A protein surface that mixes exposed hydrocarbon with charges of both signs poses a double problem: a binder must cover the nonpolar side chains while compensating the polar groups it strips of water. The site considered here, on a reductase from Bombilactobacillus, was such a surface, with methionine, isoleucine and leucine lying among arginine, glutamate and glutamine.

The target sequence was: MLIKYSPDYQKIAMGFMSYIPELKDLDHLRMELKLYTTDSRHQLLLYKNNGGNFAGVIAVEIQNQQNQIVMVRYLSLSPAERSTNNIYQVLDEIQAYYPQAKIMGSIAVTPLILAWQQRQP

The starting design was a 63-residue minibinder: SNEEKVKELLSEMKEAVDAGDEKEFKKKDNILRLYKLKLPEPLKDITFLIVKALIIALVKRNQ

In silico complex, binder last:
């Protein structure tokens, strides 16, 4: 289940963002958190697993056009949630969260997006 | 200006695509993100679409 970020979740979100190699510097992590929580073209989502526990964070960039585009910049899951089938389930949930959007990835996330798209009939 | 800097970075990213250089592309994209935040809204839209096209091209080249 995907939940839009709120300030109540700041420590949880920062914890999952710290798995992202580009964000291991705390000052950079705080700058990215501010961007994805204050800018209208960026959103931060939290992932809850089937047990109701927070298990990841997703950072997206949104382009509103005739055909909406959502770029997944970061997809960070706890180590226990990184199975291929669970990643595909999370991507399905992202698509459901933006039902009219074309989902794409940043260059780093593209391999996951392509594998996900190729497994779908 | 921010617009001029964004144009330079997009050109450098296209060069990275032409070379199939994902590391250089990613480096320039990270810098681009800082400058595009200060663009007028229509230019943010155009920049996003150009970056999208460059990502698609780089992925195709490296397949």
């Amino acid at each position: 289940m995907l939940i839009k970020y709120s300030p109540d979740y700041q420590k949880i979100a920062m914890g999952f963002m710290s798995y992202i190699p580009e964000l291991k510097d705390l000052d950079h992590l705080r700058m990215e958190l501010k961007l994805y929580t204050t800018d209208s073209r960026h959103q931060l989502l939290l992932y809850k697993n089937n047990g109701g526990n927070f298990a990841g964070v997703i950072a997206v960039e949104i382009q509103n056009q005739q055909n909406q585009i959502v770029m997944v910049r970061y997809l960070s899951l706890s180590p226990a949630e990184r199975s291929t089938n669970n990643i595909y389930q999370v991507l399905d949930e992202i698509q459901a969260y933006y039902p009219q959007a074309k989902i794409m990835g940043s260059i780093a996330v593209t391999p996951l997006i392509l594998a996900w798209q190729q497994r779908q009939p | 200006s921010n617009e001029e800097k964004v144009k330079e970075l997009l050109s450098e990213m296209k060069e990275a695509v032409d070379a199939g250089d994902e590391k250089e592309f990613k480096k320039k994209d990270n810098i681009l993100r800082l400058y595009k935040l200060k663009l007028p809204e229509p230019l943010k839209d155009i920049t996003f679409l150009i970056v999208k096209a460059l990502i698609i091209a780089l992925v195709k080249r490296n397949q």

All structures were computed, and each mutation's effect on binding was likewise judged by calculation rather than measured. The binder met the target through its second and third helices. Each design added one mutation to the baseline, meaning the best design up to that point, and was ranked against it.

Predicted binding strength for the D45Y variant was far lower than for the baseline. Asp45, on the binder's third helix, had formed a salt bridge with target Arg41 and a hydrogen bond to target Gln63. The variant could not be placed reliably on the target, so lost charge and added bulk remained only possible causes.

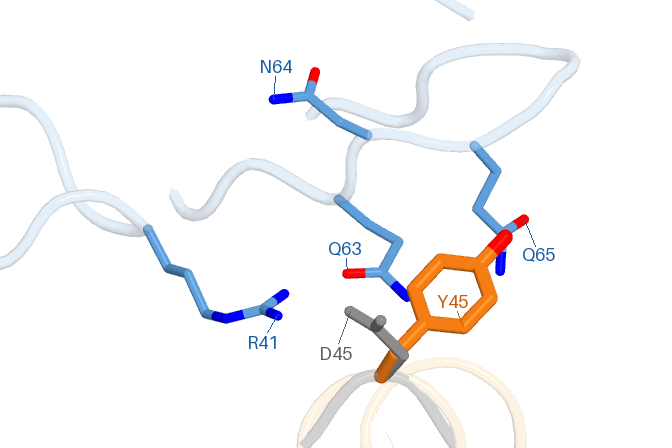
D45Y laid onto the earlier design's pose, with the old side chain gray, the new one orange, and target Arg41, Gln63, Asn64 and Gln65 blue. Dashes in these pictures mark polar contacts in a single prediction; the text follows the consensus of the predictions, so the two can differ.

With F48W, modelled binding went down sharply. Phe48, also on the third helix, had rested against the target's strand residues Glu61, Gln63, Ile69 and Met71. Tryptophan kept all but Glu61, and the salt bridge from binder Lys36 to that glutamate also disappeared, suggesting that the larger ring disturbed the fit nearby.

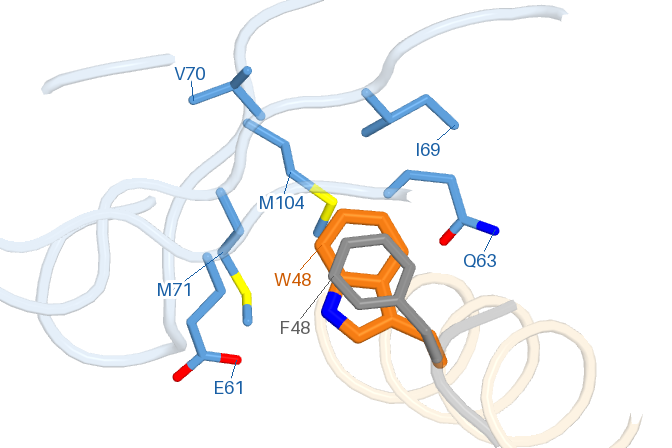
F48W with target Glu61, Gln63, Ile69 and Met71.

Against the target, I55H made for a much worse predicted binder. Ile55, further along the third helix, had lain against target Met71, Met104 and Ile107. No dependable arrangement emerged for the variant, but a polar imidazole plausibly suited this nonpolar patch poorly.

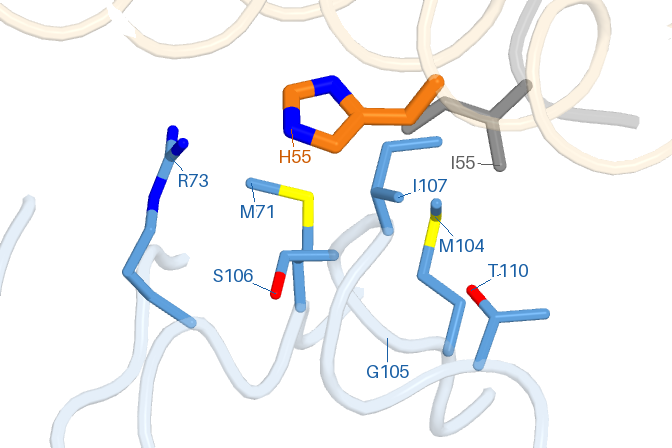
I55H with target Met71, Met104 and Ile107.

The L34H variant gained predicted affinity and became the baseline. Leu34, on the binder's second helix, had made no consistent contact with the target, and histidine only grazed target Met31. So marginal a contact did not explain the gain.

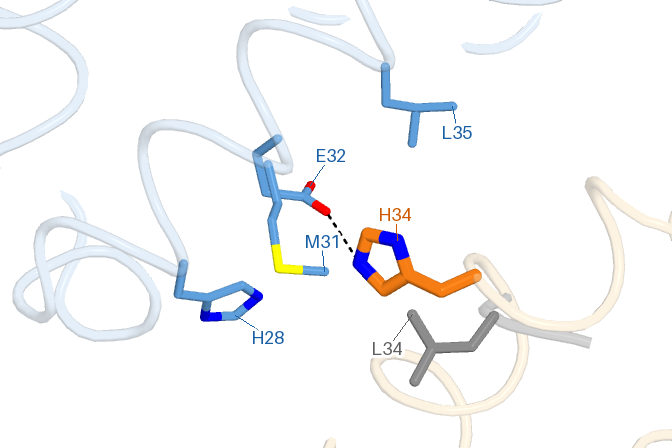
L34H with target His28, Met31, Glu32 and Leu35.

For the K44V variant, computed affinity declined steeply. Lys44, on the third helix, had leaned on target Arg41 despite their like charges. Valine preserved the contact without the repulsion, but binder Glu41 lost a backbone hydrogen bond to that arginine while settling against it. This rearrangement did not readily account for so large a loss.

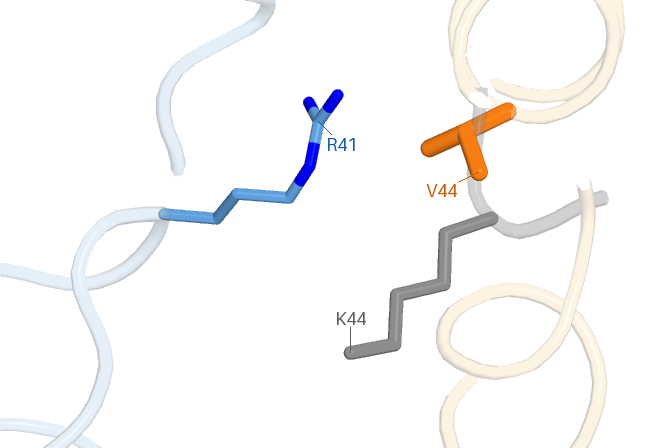
K44V beside target Arg41.

Binding strength for the D45N variant was predicted to be level with the baseline, and the mutation was not kept. Asparagine replaced the salt bridge to target Arg41 with a hydrogen bond and lay against target Gln63 and Gln65. The charge thus seemed dispensable when a side chain of similar size still engaged the arginine.

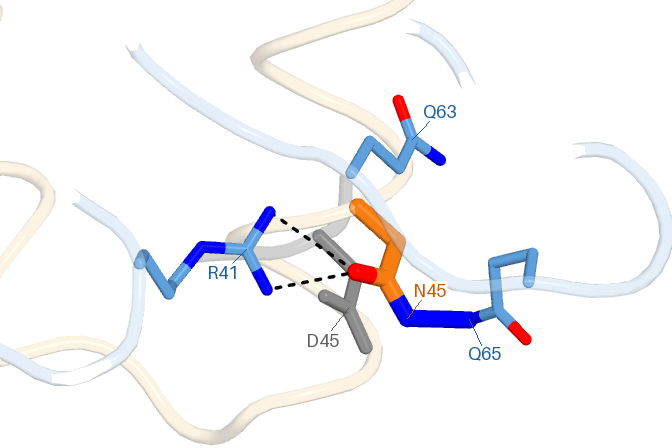
D45N with target Arg41, Gln63 and Gln65.

With L37A, modelled binding went up, and the mutation joined L34H in the baseline. Leu37, on the second helix, had contacted target Leu35, whereas alanine touched target Asp39. Binder Arg33 and His34 now reached Leu35 instead, and Arg33 also met target His42. The smaller side chain may have let the helix settle more closely.

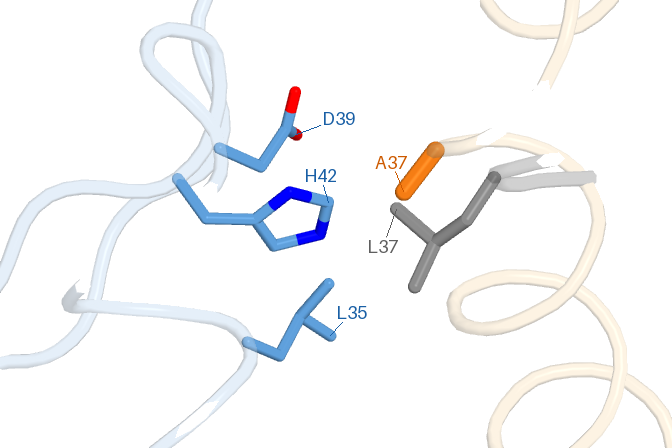
L37A with target Leu35, Asp39 and His42.

R33V made for a better predicted binder and was also carried forward. Arg33, on the second helix, had formed a salt bridge with target Glu32 and a hydrogen bond to target Tyr74, but held its positive charge near target Arg73. Valine gave up those bonds while still fitting against target Leu35, His42 and Arg73, and binder His34 gained a hydrogen bond to Glu32. Relief of repulsion and this new bond may have outweighed the losses, which included a salt bridge between binder Lys44 and target Asp39.

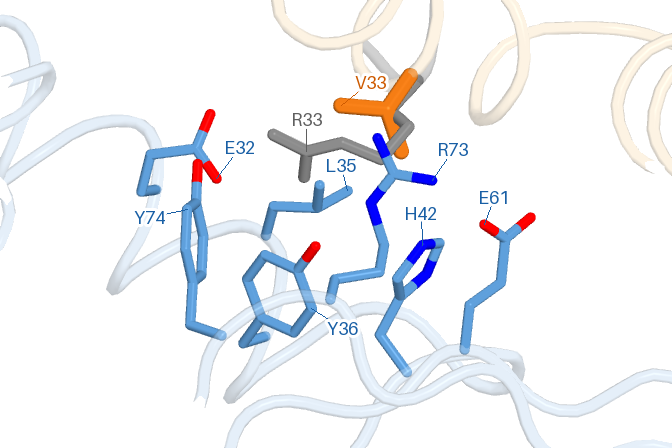
R33V with target Glu32, Leu35, His42, Arg73 and Tyr74.

The E41D variant kept its predicted affinity, leaving the baseline unchanged. Either acid at this third-helix position formed a salt bridge with target Arg41, so the pairing apparently tolerated a side chain shorter by one methylene.

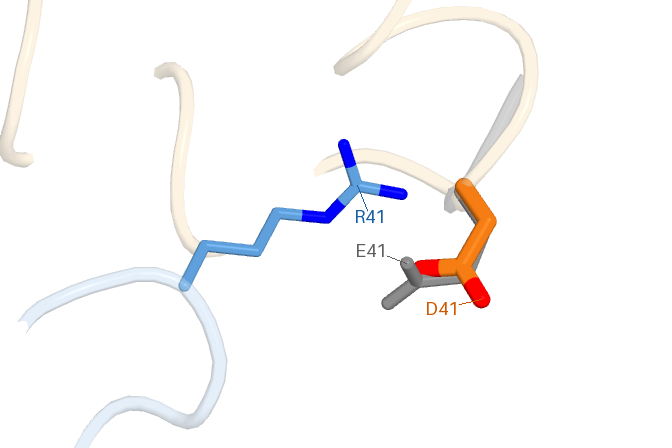
E41D beside target Arg41.

For the V33T variant, computed affinity held steady, and valine was retained. Threonine, similar in shape, preserved the contacts with target Leu35 and His42 and hydrogen-bonded to target Arg73. That bond perhaps only repaid the cost of removing water from the hydroxyl.

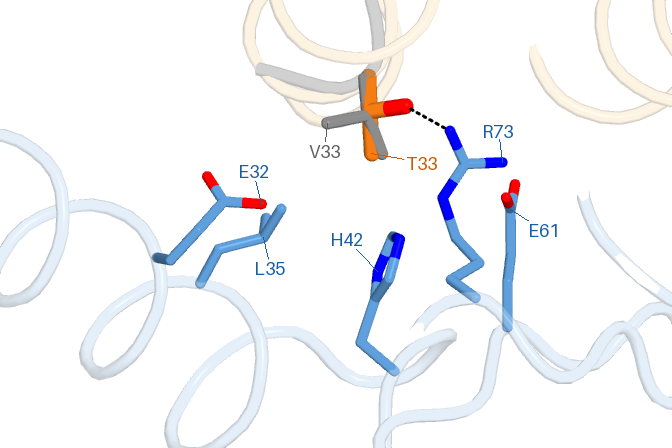
V33T with target Leu35, His42 and Arg73.

Expected binding strength for the D45Q variant fell far below that of the baseline. Glutamine lay against target Gln63 and Gln65, but lacked the aspartate's hydrogen bonds to them and its salt bridge with target Arg41. Since neutral asparagine had been tolerated on an earlier baseline, the likelier fault was extra length, which may have left the amide unable to engage the arginine.

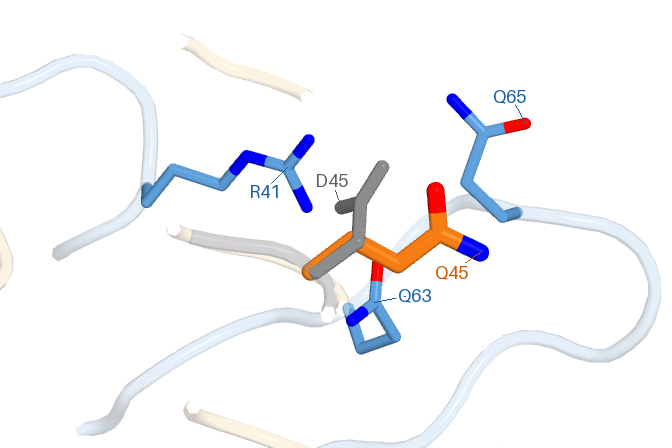
D45Q with target Arg41, Gln63 and Gln65.

With K36H, predicted binding went down a long way. Lys36, on the second helix, had formed a salt bridge with target Glu61, which the shorter, largely neutral histidine scarcely reached. Binder Val33 also lost touch with target His42, and binder Asp45 lost its backbone hydrogen bond to target Gln63. The lysine's ion pair seemed worth its proximity to the like charge of target Arg73.

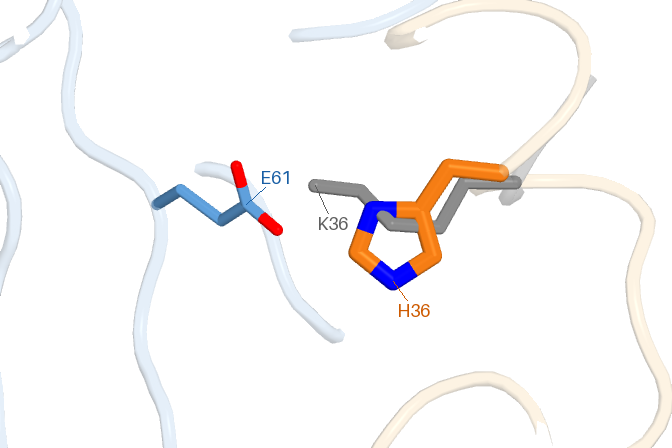
K36H beside target Glu61.

Against the target, I55R made for a far worse binder in the calculations. In the baseline, binder Ile55 sat against target Met71, Met104 and Ser106. Arginine left both methionines, lying along target Ser106 and Ile107 and hydrogen-bonding to target Thr110. The polar bond appeared to be a poor exchange for nonpolar burial.

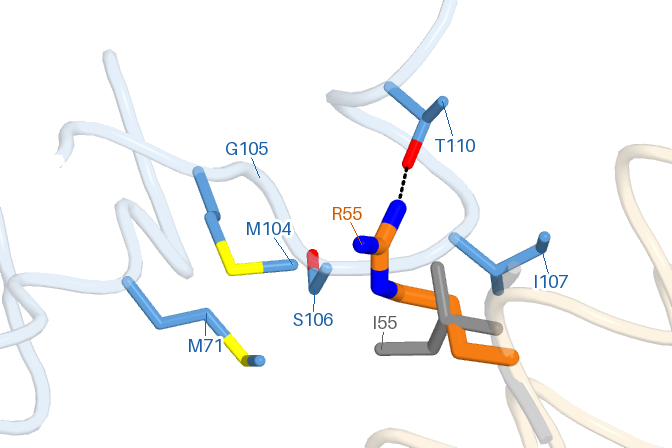
I55R with target Met71, Met104, Ser106, Ile107 and Thr110.

The I55D variant lost much of its predicted affinity. Aspartate hydrogen-bonded to target Thr110 and the backbone of target Ile107, and further hydrogen bonds formed elsewhere, but it too abandoned the methionines. With histidine, arginine and aspartate all disfavored, the position seemed to need hydrophobic character.

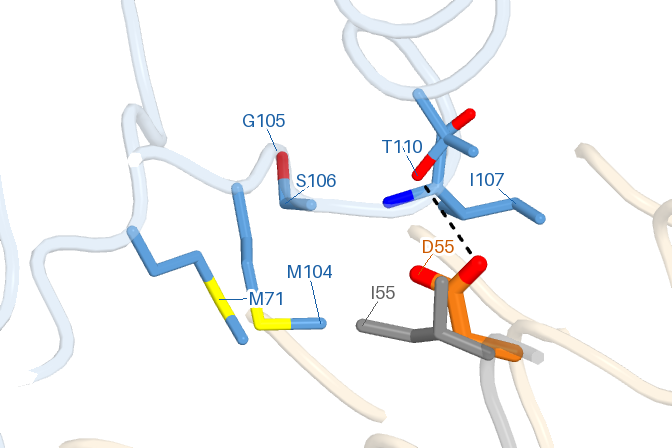
I55D with target Met71, Met104, Ile107 and Thr110.

For the E12Q variant, modelled affinity held steady, and the baseline stood. Position 12 lay on the binder's first helix, where neither glutamate nor glutamine made lasting contact with the target, consistent with the charge there mattering little.

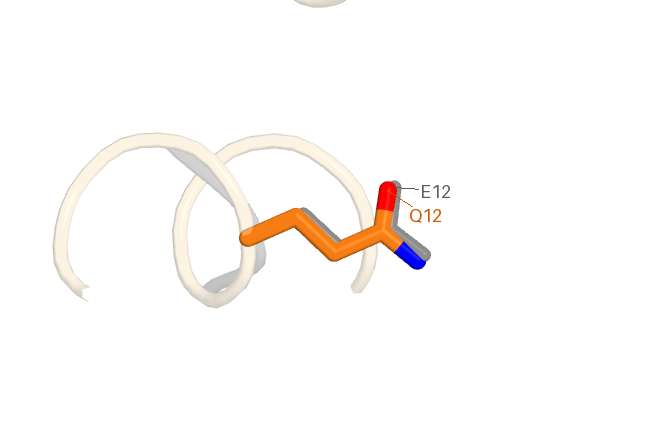
E12Q, with no target residue near enough to be drawn.

Predicted binding strength for the K26R variant was level with the baseline, so lysine stayed. Both side chains reached from the second helix to form a salt bridge with target Glu22 and rest on target Ile107. A positive charge on a long aliphatic stem apparently served in either form.

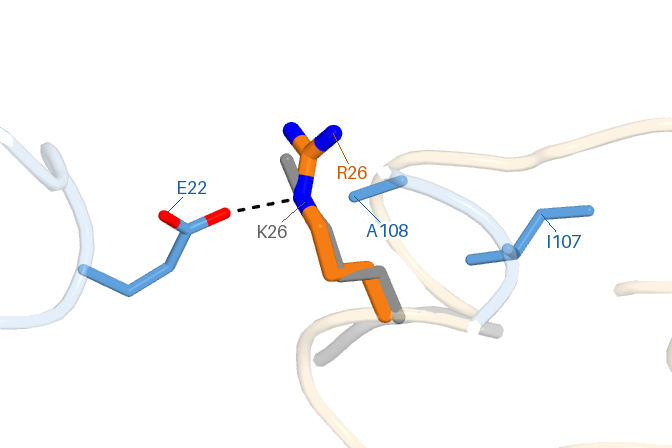
K26R with target Glu22, Ile107 and Ala108.

With V33A, computed binding stayed put, and the mutation was not adopted. Alanine only brushed target Leu35 and Arg73, while binder Lys44 regained its salt bridge with target Asp39. The similar ranking of valine, threonine and alanine suggested that the earlier gain at position 33 owed more to removing arginine than to valine's own contacts.

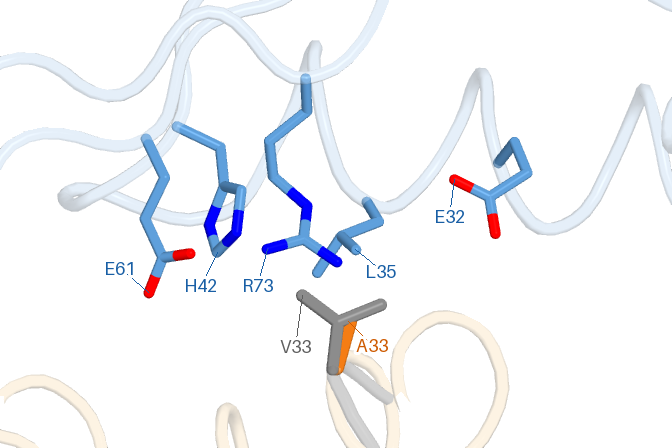
V33A with target Leu35, His42 and Arg73.

The best design overall carried L34H, L37A and R33V. It ranked far above the starting design in predicted binding, and its interface was modelled with confidence.

Its sequence was: SNEEKVKELLSEMKEAVDAGDEKEFKKKDNILVHYKAKLPEPLKDITFLIVKALIIALVKRNQ

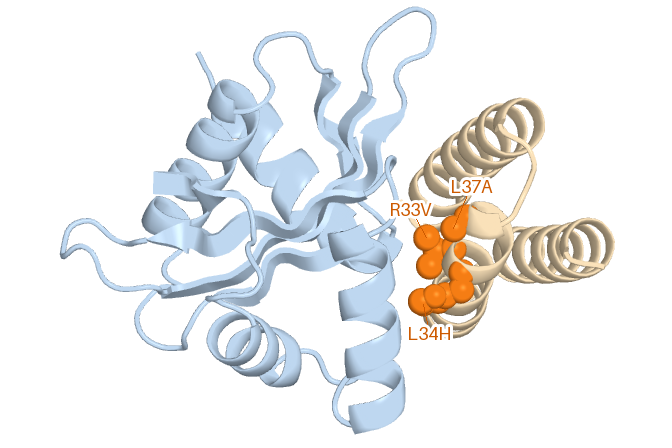
The whole final complex, with the target pale blue, the binder pale orange, and the side chains from R33V, L34H and L37A as orange spheres.

Taken together, the predictions favored a nonpolar core on the binder's third helix, with Phe48 over target Ile69 and Met71, and Ile55 over target Met71 and Met104. Binder Phe25, Lys52, Leu58 and Val59 extended this surface, and binder Asp29 paired with target Arg73, although none of these was varied. Around the core, the models favored Lys36 reaching target Glu61, and a short aspartate or asparagine at position 45 engaging target Arg41. Lysine was preferred to valine at position 44, for reasons that remained unclear. Either acid served at binder position 41, and lysine or arginine at position 26.

On the second helix, facing target Glu32 and Leu35, the predictions favored small, uncharged side chains at positions 33 and 37, with histidine at 34. The choices to avoid in the binder, by the same computed evidence, were arginine at 33, histidine at 36, a longer or bulkier residue at 45, a larger ring at 48, and a polar or charged side chain at 55, even one that offered new hydrogen bonds.